The target was a DUF3303 domain-containing protein, or possibly one domain of it, from a Candidatus Bathyarchaeota archaeon.

Target sequence: MKWIAFWDMTPTDMDINLEKYKELLAAREKKDPRFPLKPLSDNYAFPGEYRGFILYGDETTDEQLMNIAYHFKDTMNWTFEPIVTAAKTIEAYMKMKK

The site comprised a helical face and a neighbouring loop, which a 125-residue nanobody engaged through CDR2 and CDR3.

Starting binder: QVQLVESGGGSVQAGGSLRLSCAASGSTSSLKRMGWFRQAPGKEREGVAALRRSLDMKYYANSVKGRFTVSLDNAKNTVYLQMNSLKPEDTALYYCAATSRFVGLLLDPEEYDYWGQGTQVTVSA

Predicted complex (target, then binder):
Amino acid sequence: MKWIAFWDMTPTDMDINLEKYKELLAAREKKDPRFPLKPLSDNYAFPGEYRGFILYGDETTDEQLMNIAYHFKDTMNWTFEPIVTAAKTIEAYMKMKK
Amino acid sequence: QVQLVESGGGSVQAGGSLRLSCAASGSTSSLKRMGWFRQAPGKEREGVAALRRSLDMKYYANSVKGRFTVSLDNAKNTVYLQMNSLKPEDTALYYCAATSRFVGLLLDPEEYDYWGQGTQVTVSA
């Protein structure tokens, strides 16, 4: 299962969340199993907003996603949504249509 | 497009110091991570020290922590590696590397897109 992870914070939490993000990045360097090792994408932000998204691949567990959310507890809201390729949805539709 | 040119390599006795420089040219404003890698004969390329430009984050291999310092001069687009207390085990071809991707492991060579030609460092006993 692949995931899109949306993050959203208030502007006043930017500095604390940058420090928490540095901690997450450092944990990845140490291969800490609590967190996903490599995202599927870069971390993107919407211009002029304090929110963005990052993609996680099939190797990422739901426990690891929860660990990210709780690492940022009190200062960032996370939403995790399962995603599939459009090709997969088309293939499933065509099988059911026939 | 980015070009990286290393300099400052050479021969030194154990306990000595060297300072490596890596001048970046081209589309350098897009670079998010920069660092140093090395390859000894018969060994795989390994990460030595790297940094993220937009955060004050630097990471070092355990074998060089406390002896080596990575730094960046944004005005000159030049990354440095200060190598102190050099050991014969530090003998290798040292490469500068950079990437436009912000995320990823700092010391993993597969995470980098641009590479210099390398500069030789030789440390004699």

Numbering ran sequentially along each chain, not by an antibody scheme. Nothing was measured: all structures and binding effects were computed. Each mutant was made from, and compared with, the best design so far, called the template.

## Mutant 1

Phe102Tyr and Val103Glu altered CDR3, where Phe102 had packed on target Tyr21 and Leu25, and Val103 on target Asp42 and Asn43. The pair improved predicted affinity and entered the template. Glu103 formed a salt bridge with target Arg28, hydrogen-bonded to Tyr21 and extended its packing to Pro39 and Ile54, while Tyr102 lost Leu25. The new polar contacts probably helped, although neither edit was isolated here.

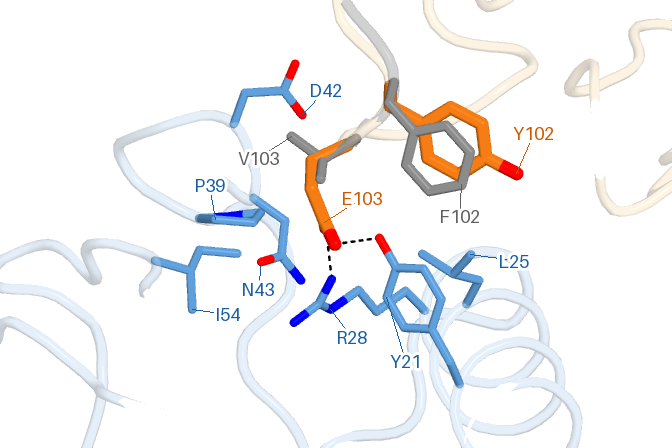
Val103Glu and Phe102Tyr near target Tyr21, Leu25, Arg28 and Asp42, with old side chains gray, new ones orange and target residues blue. Here and below, any dashes link polar atoms that lie close in one sampled model; the discussion ignores those that don't recur across predictions.

## Mutant 2

Glu103Gln neutralized the residue paired with target Arg28. Relative to the template, it made a far poorer binder in the model. Gln103 still hydrogen-bonded to target Tyr21 and Arg28, but the salt bridge was gone, as was another between binder Asp108 and target Lys38. Because the side chains are similar in shape, the charge appeared to be what mattered.

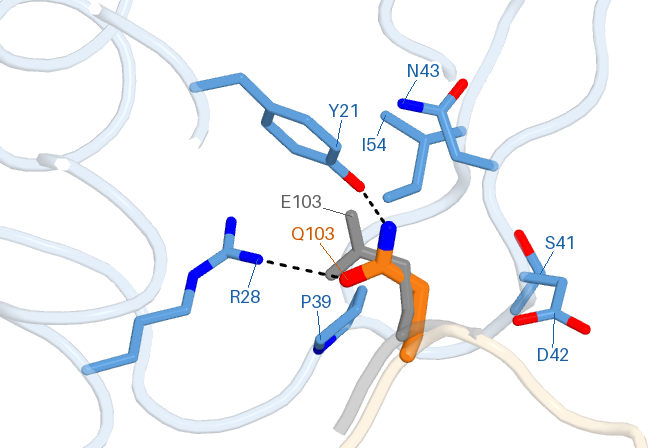
Glu103Gln near target Tyr21, Arg28 and Asn43.

## Mutant 3

Met57Leu, Tyr102Phe and Glu103Ala changed residues touching, respectively, target Lys22, Leu25 and Ala26; Tyr21; and the pocket around Arg28. Predicted binding was much looser. Leu57 reached only Leu25, Phe102 regained Leu25, and Ala103 touched only Asp42. Losing the glutamate was a likely cause, though the other edits may have contributed.

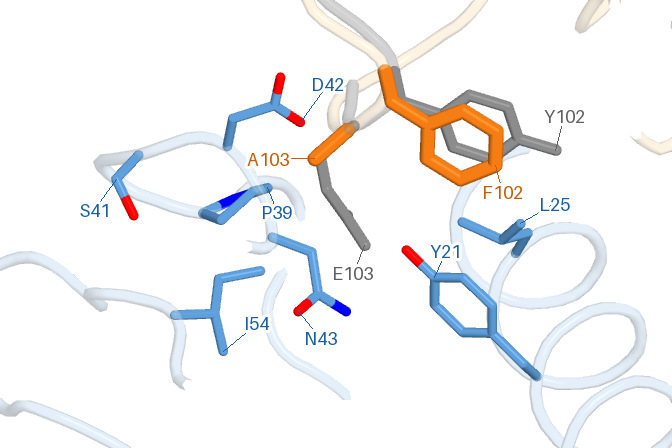
Glu103Ala and Tyr102Phe near target Tyr21, Leu25 and Asp42.

## Mutant 4

Leu105Asn replaced a CDR3 leucine lying against target Arg28, Glu29 and Leu37. The edit was predicted to be detrimental to binding. Asn105 only grazed Arg28 and Glu29, suggesting that a short polar group could not cover this patch as leucine had.

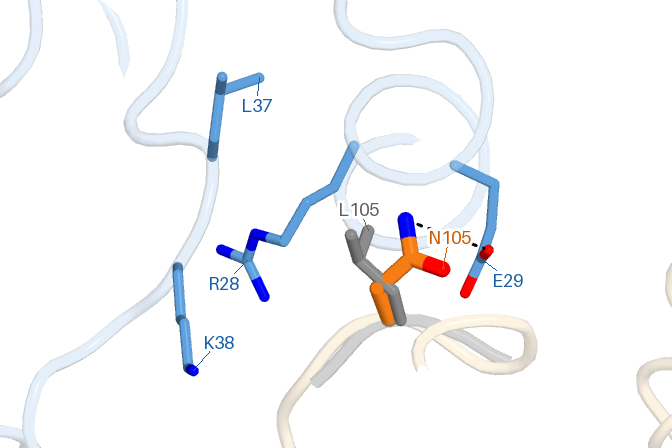
Leu105Asn near target Arg28, Glu29 and Leu37.

## Mutant 5

Leu55Tyr changed a CDR2 residue resting on target Leu18, Tyr21 and Lys22. It greatly weakened computed affinity. Tyr55 touched the same residues, so the contacts did not explain the loss; the ring may have fitted poorly against the helix.

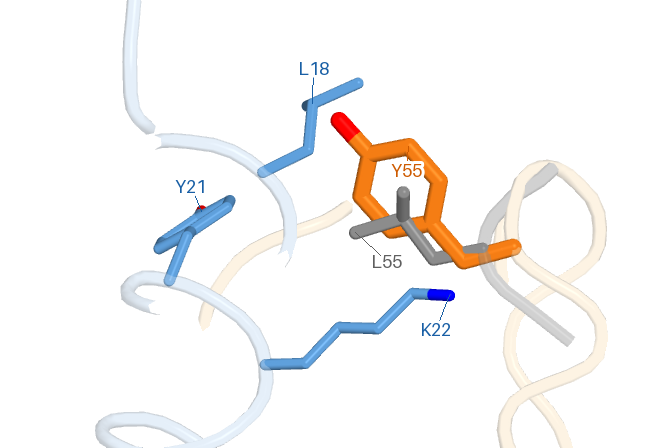
Leu55Tyr near target Leu18, Tyr21 and Lys22.

## Mutant 6

Arg52His, Tyr59Val and Ser100His were combined. Arg52 had packed on target Leu25 and formed a salt bridge with Glu29, Tyr59 had hydrogen-bonded to the Glu29 backbone, and Ser100 had brushed Asp42. The mutant was modelled as a much poorer binder. His52 made no lasting contact, Val59 kept only packing, and His100 stayed peripheral. Weaker engagement of target Glu29 plausibly contributed.

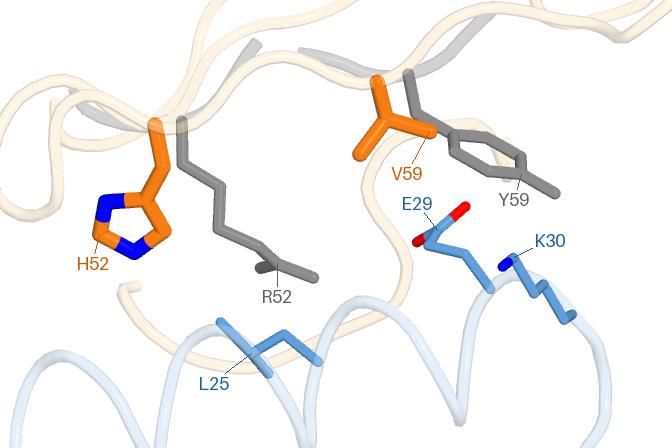
Tyr59Val and Arg52His near target Leu25 and Glu29.

## Mutant 7

Arg101Ser shortened a CDR3 residue that scarcely reached target Asp42. Predicted binding was about the same, and the edit was not retained. Ser101 packed on Asp42, and the arginine's charge had apparently added little.

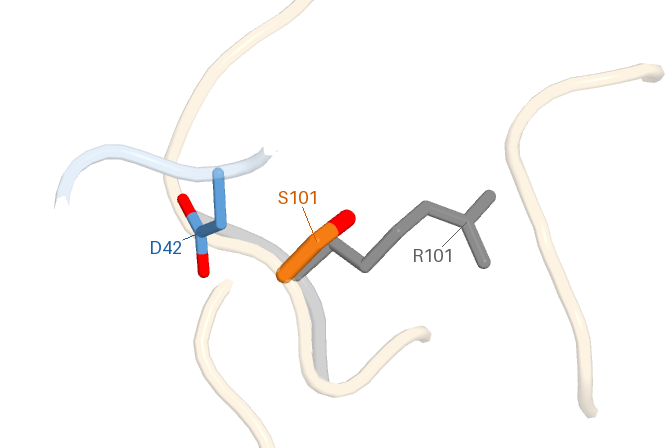
Arg101Ser beside target Asp42.

## Mutant 8

Lys58Thr changed a CDR2 residue with no persistent target contact. It was predicted to be neutral and was not carried forward. Thr58 also stayed clear of the target, consistent with a position outside the interface.

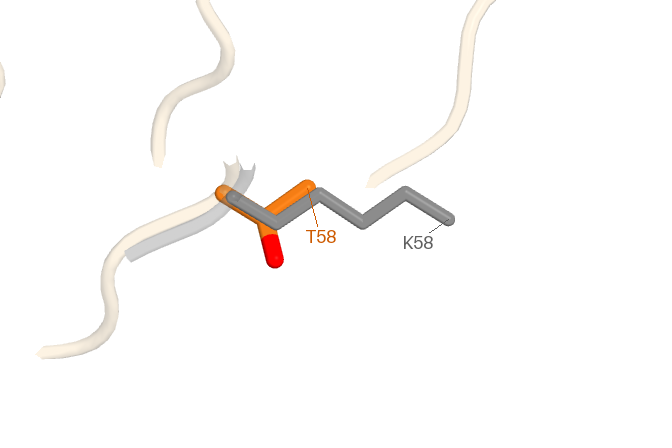
Lys58Thr, with no target residue close enough to draw.

## Mutant 9

Arg52Pro, Leu55Trp and Glu103Asn replaced the partners of target Glu29, the Leu18 to Lys22 patch and Arg28, respectively. They sharply weakened predicted affinity, and the binder could not be placed reliably. Removing salt-bridging residues while enlarging position 55 was probably too disruptive, but the effects were inseparable.

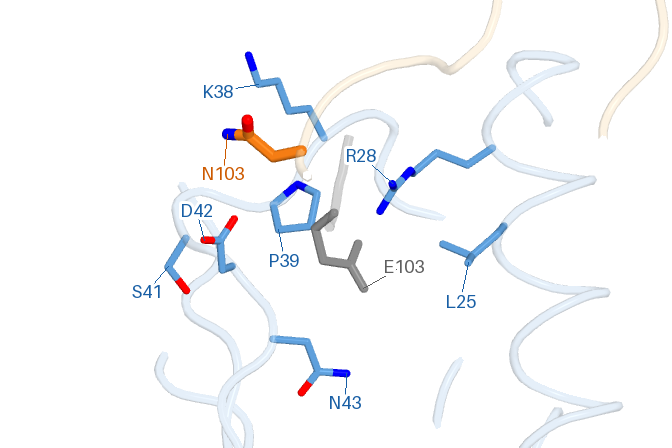
Glu103Asn near target Arg28, Pro39 and Asp42.

## Mutant 10

Met57Phe, Glu103Arg and Gly104Lys altered the methionine on the target helix, the glutamate at target Arg28 and a glycine skimming target Glu29. The result was a far poorer predicted binder, with no dependable binding geometry. Positive charges introduced near target Arg28 and Lys38 may have been repelled.

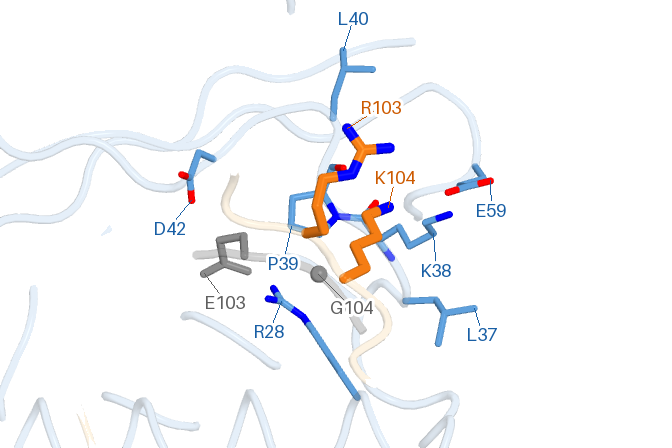
Glu103Arg and Gly104Lys, laid onto the template's pose, near target Arg28, Lys38 and Asp42.

## Mutant 11

Thr99Ser, Ser100Pro and Arg101Ser changed consecutive CDR3 residues, the first clear of the target and the others just reaching target Asp42. Predicted binding was tighter, and all three entered the template. Ser101 hydrogen-bonded to Asp42, while binder Tyr102 lost its backbone bond to that residue and Glu103 sat near its like charge. In CDR2, Leu55 gained a backbone hydrogen bond with target Lys22, and Tyr59 lost its bond to Glu29. Since Arg101Ser alone had been neutral, its neighbours probably mattered, perhaps through proline stiffening the loop.

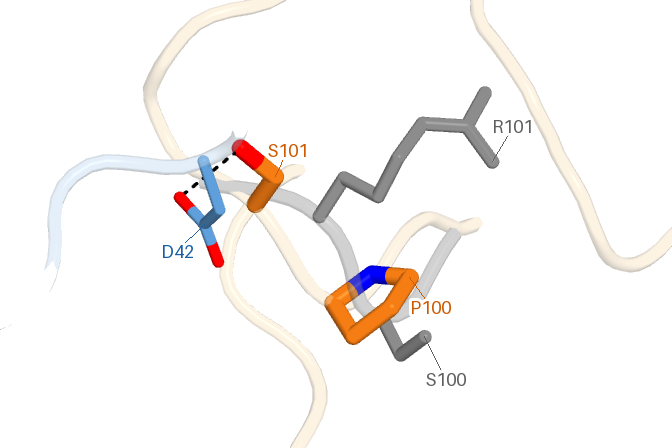
Arg101Ser and Ser100Pro beside target Asp42.

## Mutant 12

Asp56Glu, Pro100Ala and Leu105Ile changed residues that grazed target Lys22, grazed Asp42, and packed on Arg28, Glu29 and Leu37, respectively. The set was predicted to be detrimental. Glu56 made no stable contact, Ile105 lost Glu29, and the Arg52 salt bridge and Ser101 hydrogen bond to the target disappeared. A shifted CDR3 could have been responsible, through either proline removal or isoleucine's different branching.

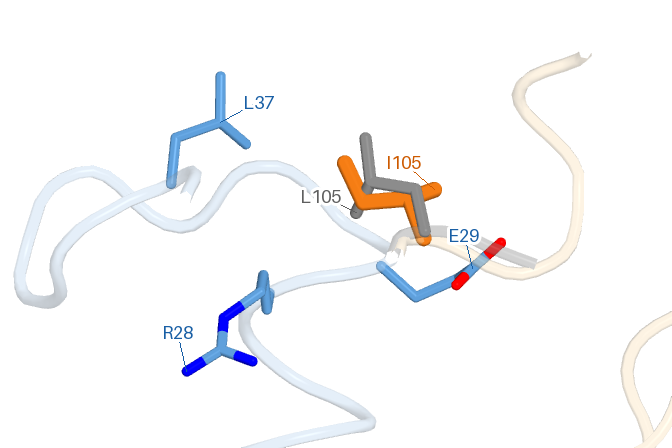
Leu105Ile near target Arg28, Glu29 and Leu37.

## Mutant 13

Arg52Trp, Met57Asp and Leu105Asp replaced residues that together covered the target helix from Lys22 to Glu29. Computed affinity fell steeply, and no credible pose emerged. The edits likely traded hydrophobic packing and a salt bridge for acidic groups near target Glu29.

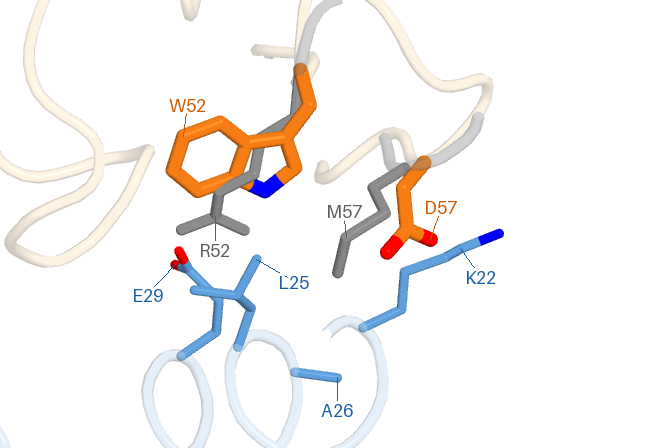
Met57Asp and Arg52Trp, laid onto the template's pose, near target Lys22, Leu25, Ala26 and Glu29.

## Mutant 14

Leu55Arg replaced the leucine that packed on target Lys22 and shared a backbone hydrogen bond with it. This alone made a much poorer predicted binder, whose placement was uncertain. Like tyrosine, arginine may have been too large here, and its charge may also have opposed Lys22.

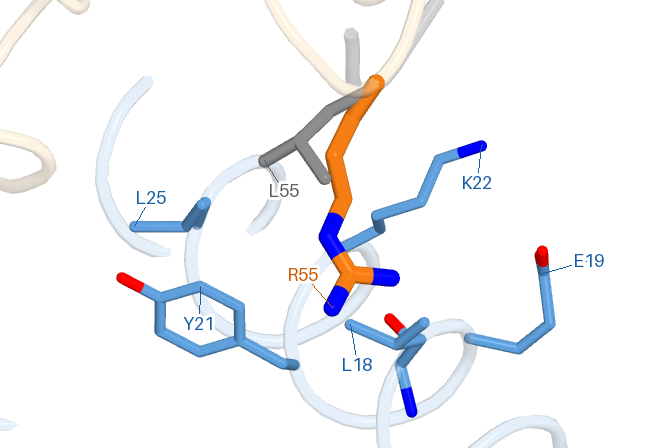
Leu55Arg, laid onto the template's pose, near target Leu18, Tyr21 and Lys22.

## Mutant 15

Gly104Met, Leu105His and Leu107Asn changed the leucine on target Arg28, Glu29 and Leu37, plus nearby residues that lightly touched Glu29. Modelled binding was looser. Met104 packed on target Lys38, His105 hydrogen-bonded to the Arg28 and Leu37 backbones, and Asn107 made a backbone bond with Glu29. These gains apparently did not offset the loss of leucine packing or glycine flexibility.

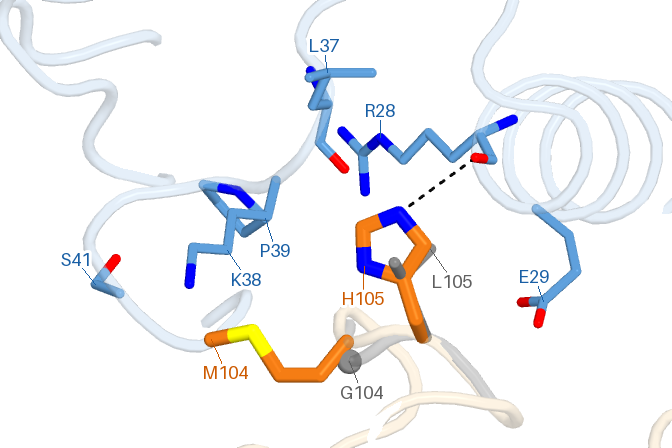
Leu105His and Gly104Met near target Arg28, Glu29, Leu37 and Lys38.

## Mutant 16

Tyr102Phe removed the hydroxyl from the ring packed on target Tyr21. The edit was predicted to be detrimental. Phe102 gained packing on target Leu25 and a backbone bond to Asp42, but binder Ser101 and Leu55 lost their hydrogen bonds, and Arg52 approached target Arg28. Tyrosine may therefore have helped by positioning the loops, since its hydroxyl showed no direct bond to the target.

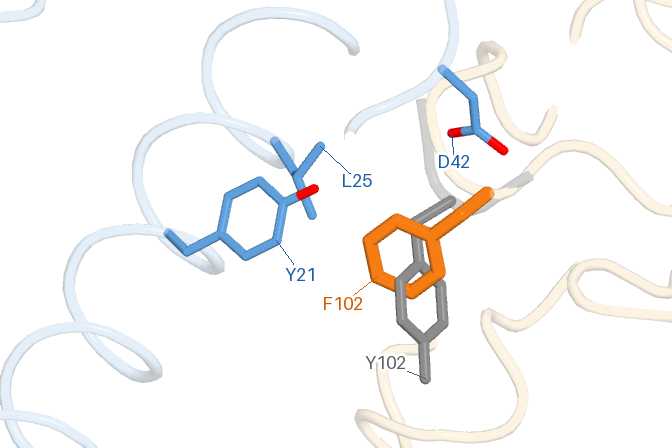
Tyr102Phe near target Tyr21, Leu25 and Asp42.

## Mutant 17

Tyr59Lys replaced a CDR2 ring that now only packed on target Glu29. It improved predicted affinity and entered the template. Lys59 kept the packing, hydrogen-bonded to the Glu29 backbone and formed a salt bridge with its side chain. A long, flexible cation evidently suited this acidic residue.

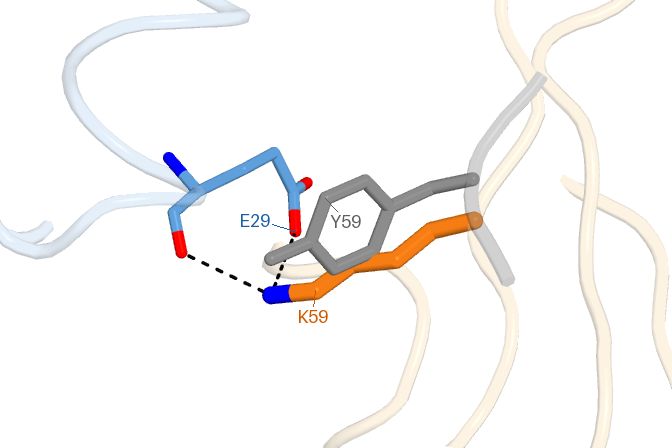
Tyr59Lys beside target Glu29.

## Mutant 18

Ser101Asn, Tyr102Leu and Glu111Gln changed residues that hydrogen-bonded to target Asp42, packed on Tyr21 and formed a salt bridge with Lys38, respectively. The computed result was a far poorer binder. Asn101 and Gln111 merely packed on their partners, while Leu102 still touched Tyr21. The lost polar interactions and aromatic ring may each have contributed.

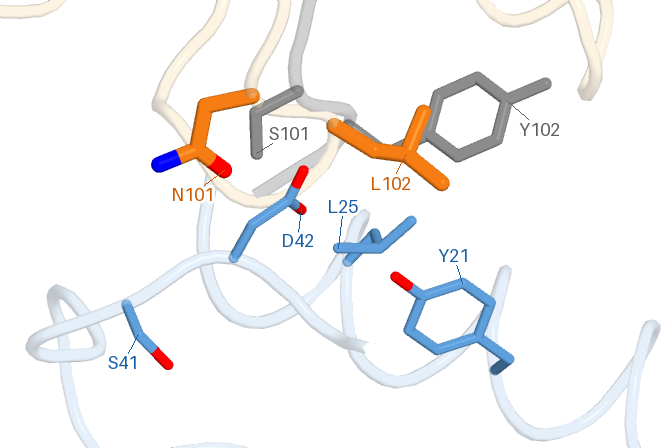
Tyr102Leu and Ser101Asn near target Tyr21, Leu25 and Asp42.

## Mutant 19

Arg52Ala and Ser101Lys replaced the arginine on target Leu25 and Glu29 and the serine bonded to target Asp42. Predicted binding was much looser. Ala52 lost touch with the target, and Lys101 packed on Asp42 without forming a salt bridge. Every replacement of Arg52 had accompanied a large loss, suggesting it was important, although it was never changed alone.

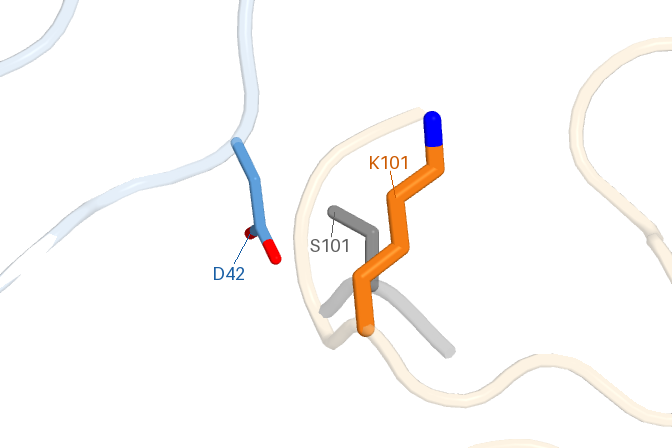
Ser101Lys beside target Asp42.

## Resulting design

Mutant 17 was the best overall, carrying Tyr59Lys, Thr99Ser, Ser100Pro, Arg101Ser, Phe102Tyr and Val103Glu. It had a confidently modelled interface and was predicted to bind far better than the starting nanobody.

Final binder: QVQLVESGGGSVQAGGSLRLSCAASGSTSSLKRMGWFRQAPGKEREGVAALRRSLDMKKYANSVKGRFTVSLDNAKNTVYLQMNSLKPEDTALYYCAASPSYEGLLLDPEEYDYWGQGTQVTVSA

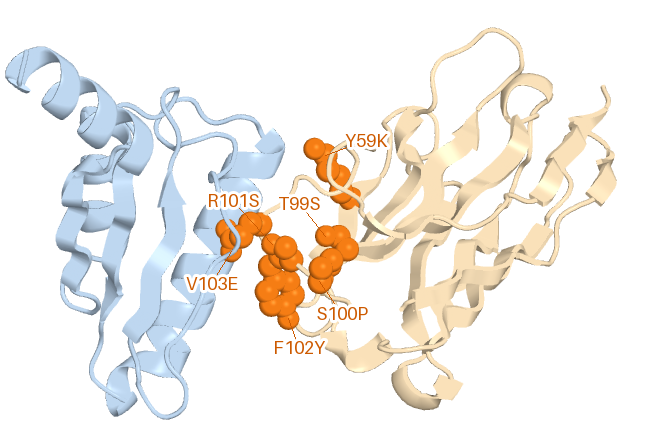
The final complex, with the target pale blue, the binder pale orange and side chains differing from the start as orange spheres.

The predictions favored a binder that matched the target's charges: glutamate at 103 for target Arg28, and lysine at 59 for target Glu29. Arginine at 52, also on Glu29, and glutamate at 111, on target Lys38, appeared worth keeping, though that evidence came from combined edits.

For packing, they favored leucine at 55 against target Lys22, tyrosine at 102 against Tyr21, and leucine at 105 across Arg28, Glu29 and Leu37. With less direct support, they favored methionine at 57 over target Leu25 and a Ser99, Pro100, Ser101 segment presenting a hydrogen bond to target Asp42.

The changes to avoid, on these predictions, were neutralizing or reversing the charge at binder position 103, placing large aromatic or basic side chains at 55, putting polar residues at 105 and removing the hydroxyl at 102.